# Design review: a nanobody against a BPTI/Kunitz domain protein

The target was a BPTI/Kunitz inhibitor domain-containing protein from the melanogaster group.

Target sequence: MKVYILIWTILALTADINGLVCNLEPFVQGSCLELTDLYSYVEYKNDCVYWQGCLLNGNHFSKKEECEDMCKQ

Starting nanobody, numbered sequentially along the chain: QWQLVESGGGLVQAGGSLRLSCTASGFTDEIYGMGWYRQTAGNEREWVAFINHDDRTLYADSVKGRFTISRDNAKNTVYLQMNSLKPEDTAVYYCAAFALTRRRGELEVHVYWGQGTPVTVSS

Here is the predicted structure of the unmutated complex.
Amino acid sequence: MKVYILIWTILALTADINGLVCNLEPFVQGSCLELTDLYSYVEYKNDCVYWQGCLLNGNHFSKKEECEDMCKQ
Amino acid sequence: QWQLVESGGGLVQAGGSLRLSCTASGFTDEIYGMGWYRQTAGNEREWVAFINHDDRTLYADSVKGRFTISRDNAKNTVYLQMNSLKPEDTAVYYCAAFALTRRRGELEVHVYWGQGTPVTVSS
């Protein structure tokens, strides 16, 4: 009985965290030794956009599918 | 042909102020946003500030409270107001434009760079 309530709560928390990541500004971030191929979600396009940058935390994904699974509506 | 024209750099005493400007022209693609970066000899280019198409602004921690990025109503010119300058702010400052382009149906961003404007802050 309590297991399905816990599952719903975990799914809801995960969706909230993912939504925060997807709303972070995609093309800003510091420096790195090597630029890499990245995908970032652009909200007003509802699309994951390819660019070269530094793979950091936030709205930066190494694979398009990861970005789409998390952010694309 | 696209251009990014930077101006406003120079020599200033510590504690002083400078205002950089960058005008974008000739772009055929939509500009998602523009930013400022800086670079010292032998180091990687460091992000400083960014303003997107909706006037949302972000700053590197090292400049928060001292620098302000802004855009005019035409949205083709961005400014960096630099206050309370420190010798550590000495660098070549580069304007960057983030253009959205479409290749085979897929959105990409290409970053365009200005030639840089040197800023020297003397102690």
């Amino acid at each position: 009985m309590k297991v399905y309530i816990l599952i719903w709560t975990i799914l809801a928390l995960t969706a909230d965290i993912n939504g925060l990541v997807c709303n972070l500004e995609p093309f800003v971030q510091g420096s790195c030794l090597e630029l890499t191929d990245l995908y970032s979600y652009v909200e007003y396009k509802n699309d994951c956009v390819y660019w070269q940058g530094c793979l950091l935390n936030g709205n930066h994904f190494s694979k398009k599918e990861e970005c789409e699974d998390m952010c694309k509506q | 042909q696209w251009q990014l024209v930077e101006s406003g750099g120079g020599l200033v005493q510590a504690g002083g102020s400078l205002r950089l400007s960058c005008t974008a022209s000739g772009f055929t693609d939509e500009i998602y946003g523009m930013g400022w970066y800086r670079q010292t000899a032998g180091n990687e280019r460091e992000w400083v500030a960014f303003i997107n198409h909706d006037d949302r602004t972000l700053y590197a921690d090292s400049v928060k409270g001292r620098f302000t990025i802004s855009r005019d109503n035409a949205k083709n010119t961005v400014y960096l107001q630099m206050n309370s300058l420190k010798p550590e702010d000495t660098a070549v400052y580069y304007c960057a434009a983030f253009a959205l382009t479409r290749r085979r149906g897929e959105l990409e961003v290409h970053v365009y760079w200005g030639q840089g404007t040197p800023v020297t802050v003397s102690s």

All structures and outcomes here were computed by a prediction model, not measured.

## 1. Y32R

Y32R, in CDR1, left the nanobody far less likely to bind, by the model. The tyrosine had hydrogen-bonded to target E25 and rested against E25, P26, F27 and Y44. Arginine might have paired with E25, but the candidate could not be placed reliably, so lost ring packing was only a plausible cause. The starting design remained the incumbent.

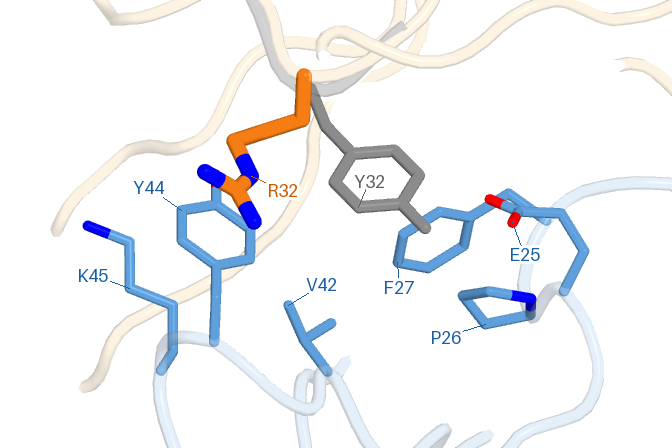
Y32R laid onto the earlier design's pose near target E25, P26, F27 and Y44, with the old side chain gray, the new one orange and target residues blue. Dashes in these pictures mark polar contacts in a single prediction; the discussion ignores those that don't recur across predictions.

## 2. V111R

With V111R in CDR3, the model judged binding more likely, and this candidate became the incumbent. Valine had made no consistent target contact, whereas arginine reached the backbone of target Q52 with a hydrogen bond. Binder E106 also gained a hydrogen bond to target Y39. The benefit could have come from these bonds or simply from replacing valine.

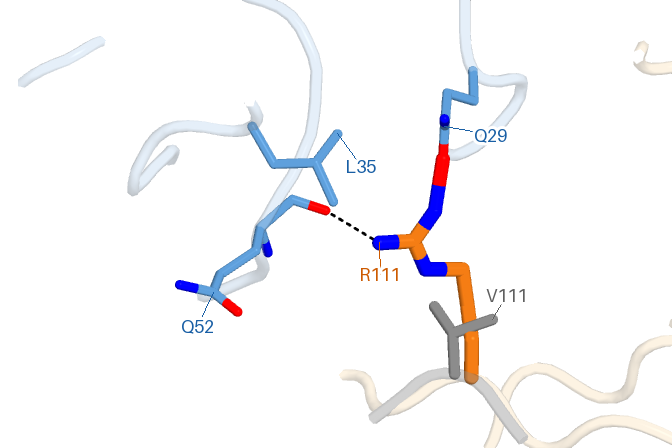
V111R beside target Q29, L35 and Q52.

## 3. E30Y

The CDR1 mutation E30Y made predicted binding far less likely and was dropped. Glutamate had formed a salt bridge with target K45 while touching and hydrogen-bonding to Y44. Tyrosine only grazed Y44, which suggested that a neutral ring could not stand in for an acid beside the lysine.

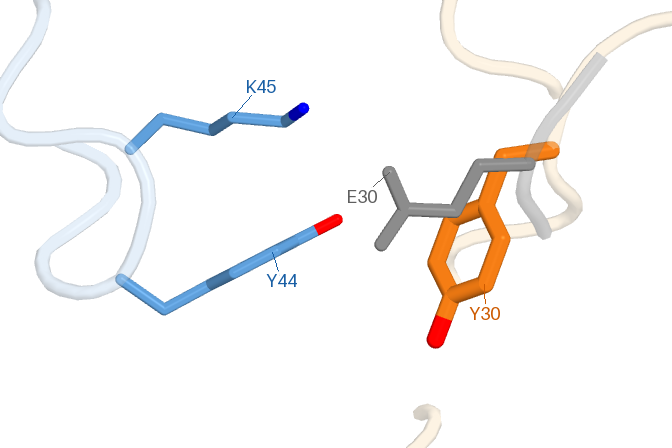
E30Y with target Y44 and K45.

## 4. F50K

F50K, in CDR2, was far less likely to bind than the incumbent, according to the model. Phenylalanine had lain against target E25 and V28. Lysine formed a salt bridge with E25 and a hydrogen bond to the target P26 backbone, but binder Y32 lost its hydrogen bond to E25, and binder N52 its packing there. The new charge probably disturbed the existing arrangement around E25.

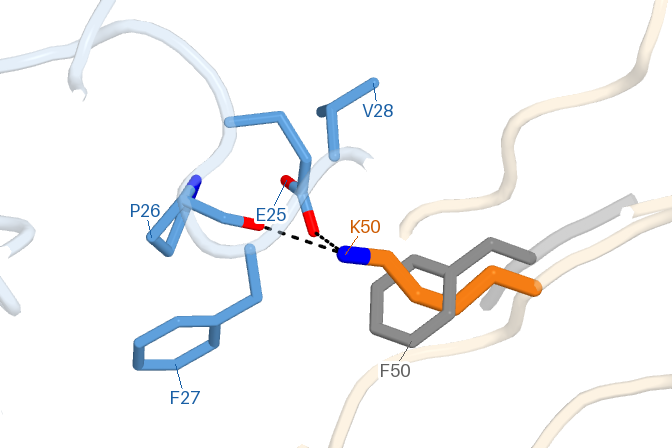
F50K next to target E25, P26, F27 and V28.

## 5. V109L

V109L, in CDR3, raised the modelled likelihood of binding and joined V111R in the incumbent. Leucine kept valine's backbone hydrogen bond to target Y50 and its contacts with F27 and W51, but gave up V49. In the binder framework, Y37 gained a hydrogen bond to target Q29, and W47 settled against target Q29 and G30. The longer side chain may have fitted the two aromatic rings better and shifted how the nanobody sat.

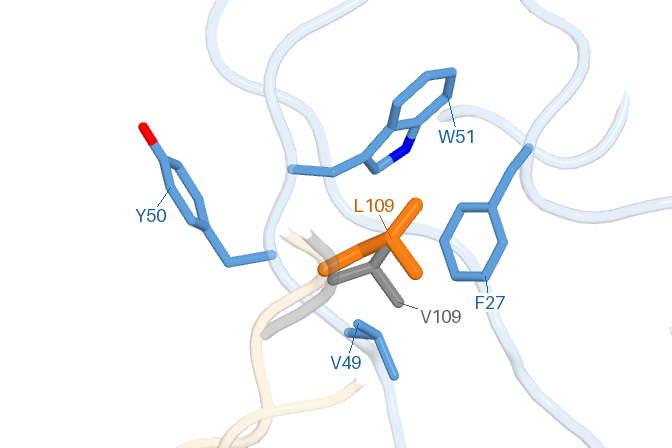
V109L among target F27, V49, Y50 and W51.

## 6. Y32I

The model rated Y32I, in CDR1, far less likely to bind than the incumbent. Isoleucine touched only target F27, losing the hydrogen bond to E25 and the packing against E25, P26 and Y44. A hydrophobic side chain alone apparently could not replace tyrosine's broad ring and polar tip.

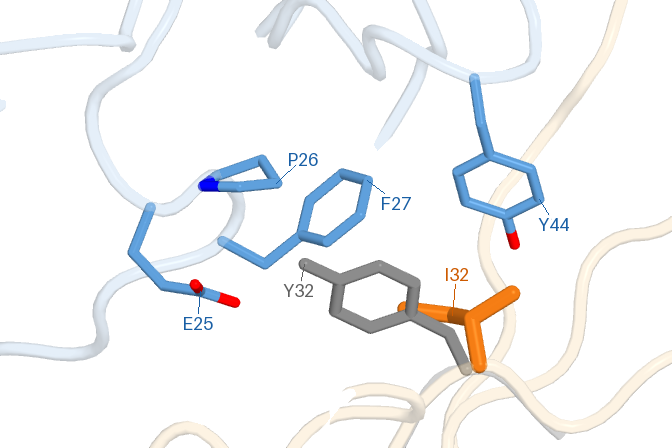
Y32I facing target E25, P26, F27 and Y44.

## 7. Y32H

Y32H, at the same position, was predicted to be less likely to bind, so tyrosine stayed. Histidine kept contact with target F27 and Y44 and hydrogen-bonded to Y44, but missed E25 and P26. Binder E30 also lost its hold on Y44. Retaining a flat ring may explain why the setback was smaller than with arginine or isoleucine.

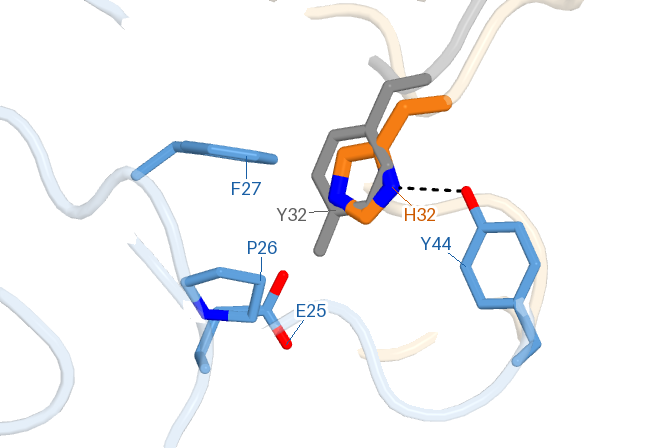
Y32H facing target E25, P26, F27 and Y44.

## 8. R111P

R111P, in CDR3, left the predicted likelihood of binding about the same, and the incumbent kept arginine. By then R111 was hydrogen-bonding to both target Q29 and the Q52 backbone, while proline made no lasting contact. Those bonds therefore looked dispensable, and the contacts did not explain the earlier gain over valine.

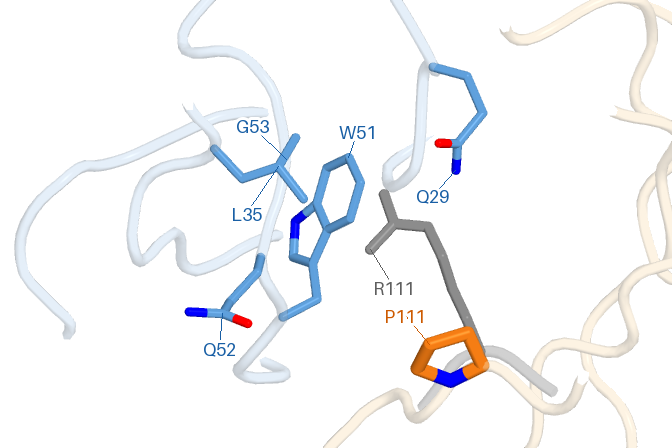
R111P near target Q29, W51, Q52 and G53.

## 9. L58Y

The CDR2 candidate L58Y was more likely to bind, by the model, and became the incumbent. Leucine had touched target E25 and V28, whereas tyrosine touched only E25. Elsewhere, binder W47 gained a backbone hydrogen bond to target S31, and binder F50 met target Q29, which lost its bond to binder R111. The ring may have seated this face better, though its own contacts showed no clear advantage.

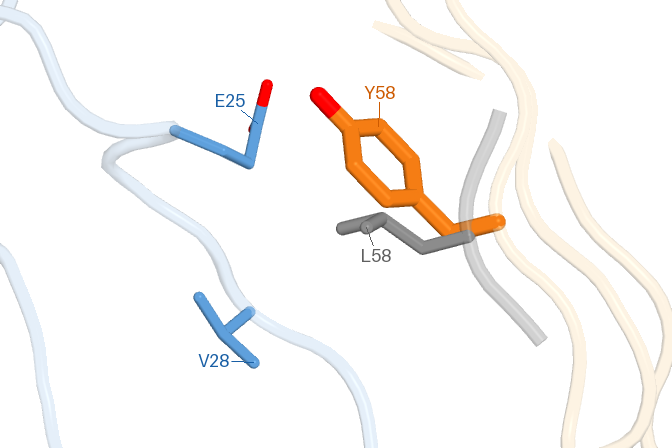
L58Y beside target E25 and V28.

## 10. E106Q

Binding was about as likely in the model after E106Q, a CDR3 mutation that was not retained. Glutamate's salt bridge with target K64 gave way to glutamine resting against target Y50. Either the charge pair contributed little, as is common on protein surfaces, or the new contact made up for it.

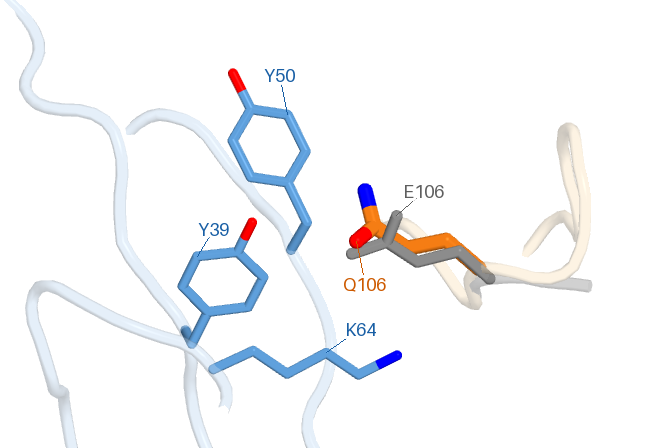
E106Q with target Y39, Y50 and K64.

## 11. L100I

L100I, also in CDR3, made no real difference to the predicted chance of binding, and leucine stayed. Leucine had contacted target F27 and V49. Isoleucine lay against target K45 instead, and binder L107 picked up target D47. The loop seemed able to accommodate either shape.

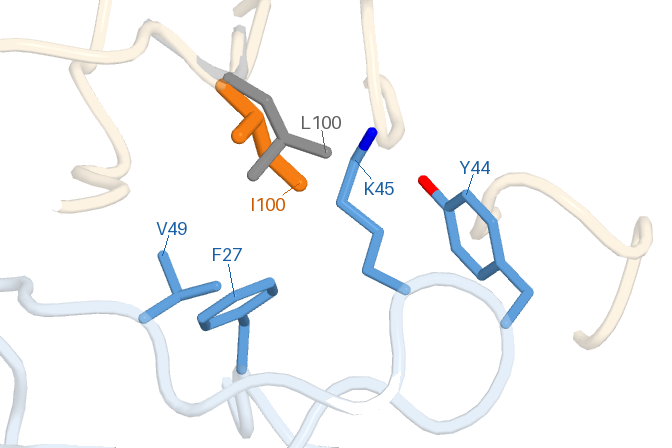
L100I among target F27, Y44, K45 and V49.

## 12. L109V

The CDR3 reversion L109V was less likely to bind in the model's estimate and was set aside. Valine regained target V49 while keeping F27, W51 and the backbone bond to Y50. This agreed with the earlier preference for leucine and suggested that fit mattered more than how many residues were touched.

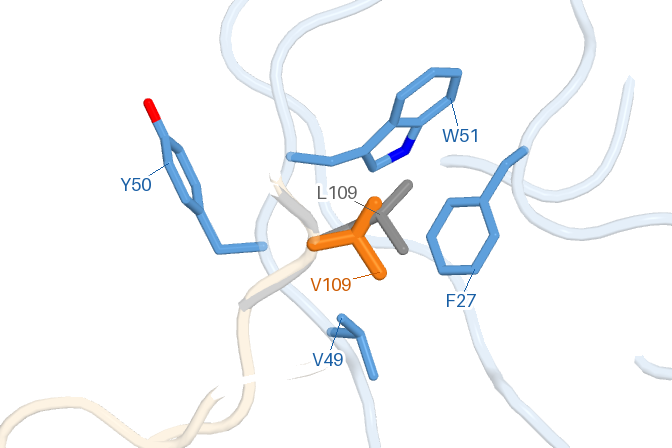
L109V among target F27, V49, Y50 and W51.

## 13. F50T

The model found F50T, in CDR2, about as likely to bind as the incumbent, which stood. Threonine preserved phenylalanine's contact with target Q29. Binder R56 gained a salt bridge with target E25, perhaps offset by binder D54 bringing a like charge close to E25. A ring thus appeared unnecessary here, pointing to lysine itself as the earlier problem.

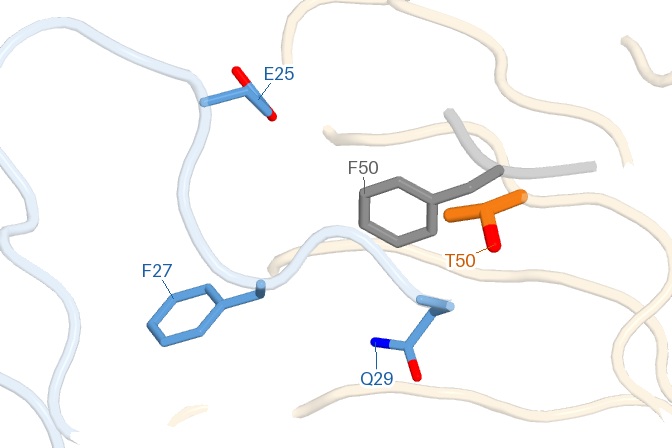
F50T near target E25, F27 and Q29.

## 14. L109E

L109E, in CDR3, sharply lowered the computed likelihood of binding and was discarded. Glutamate kept the backbone bond to target Y50 and contact with F27, but lost W51. Binder W47 also parted from target G30 and S31. Placing a charge against this aromatic patch, with no partner to balance it, was the probable cost.

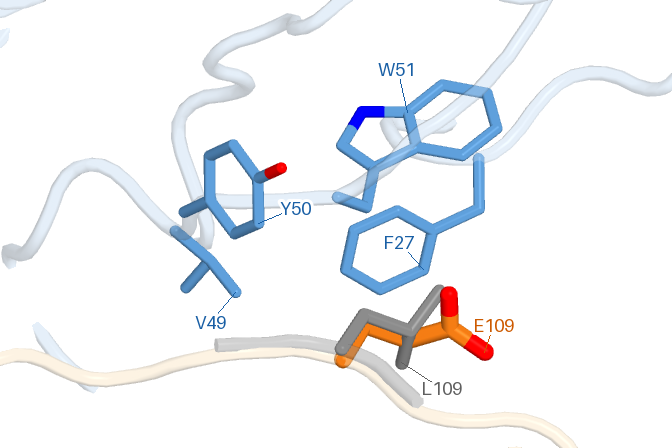
L109E among target F27, V49, Y50 and W51.

## 15. R102Q

With R102Q in CDR3, the modelled chance of binding held roughly level, and the incumbent was unchanged. Arginine had only brushed target D47, and glutamine made no regular contact. The opposite charges had apparently contributed little.

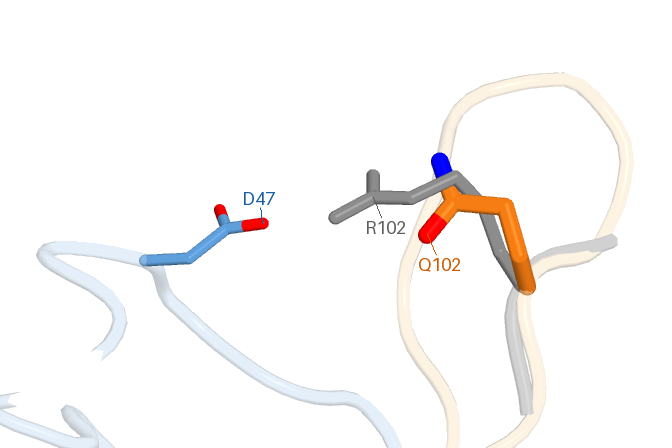
R102Q near target D47.

## 16. Y58F

Y58F, in CDR2, was about equally likely to bind, by the model, so tyrosine was kept. Both rings rested against target E25. The advantage over leucine therefore seemed to come from the aromatic ring, with no need for the hydroxyl.

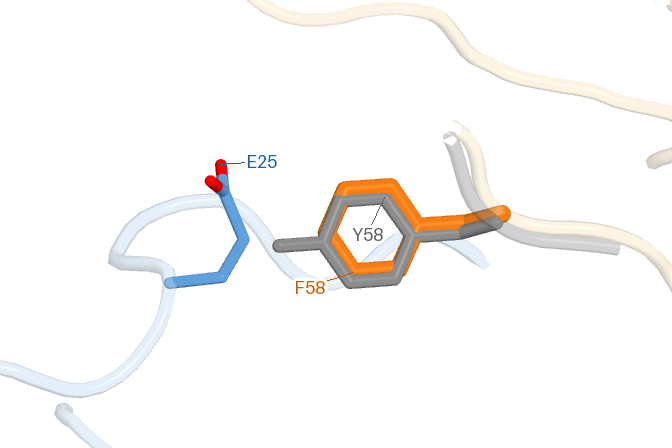
Y58F beside target E25.

## The final design

The best design carried L58Y/V109L/V111R. The model placed its interface with confidence and judged it far more likely to bind than the starting nanobody.

Final sequence: QWQLVESGGGLVQAGGSLRLSCTASGFTDEIYGMGWYRQTAGNEREWVAFINHDDRTYYADSVKGRFTISRDNAKNTVYLQMNSLKPEDTAVYYCAAFALTRRRGELELHRYWGQGTPVTVSS

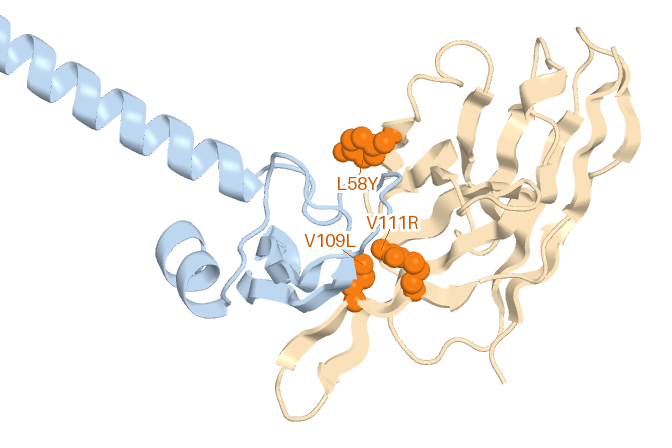
The final complex, with the target pale blue, the binder pale orange and the side chains of L58Y/V109L/V111R as orange spheres.

## What this target wants from a binder

The predictions favored a CDR1 anchored by Y32 and E30. Tyrosine at 32 spanned target E25, P26, F27 and Y44, and no replacement tried matched it. The acid at 30 engaged target Y44 and K45.

In CDR3, binder positions 107 and 109 paired backbone to backbone with the target strand at Y50. Leucine was the preferred side chain at 109, against target F27 and W51. In CDR2, position 58 favored an aromatic ring, either tyrosine or phenylalanine, beside target E25.

Other binder positions looked more permissive. Arginine outperformed valine at 111, but proline did about as well as arginine. F50T, L100I, R102Q and E106Q were each tolerated singly.

The predictions argued against giving up Y32 or E30, putting an acid at 109, or putting lysine at 50, where even a new salt bridge came with a large drop in the expected likelihood of binding.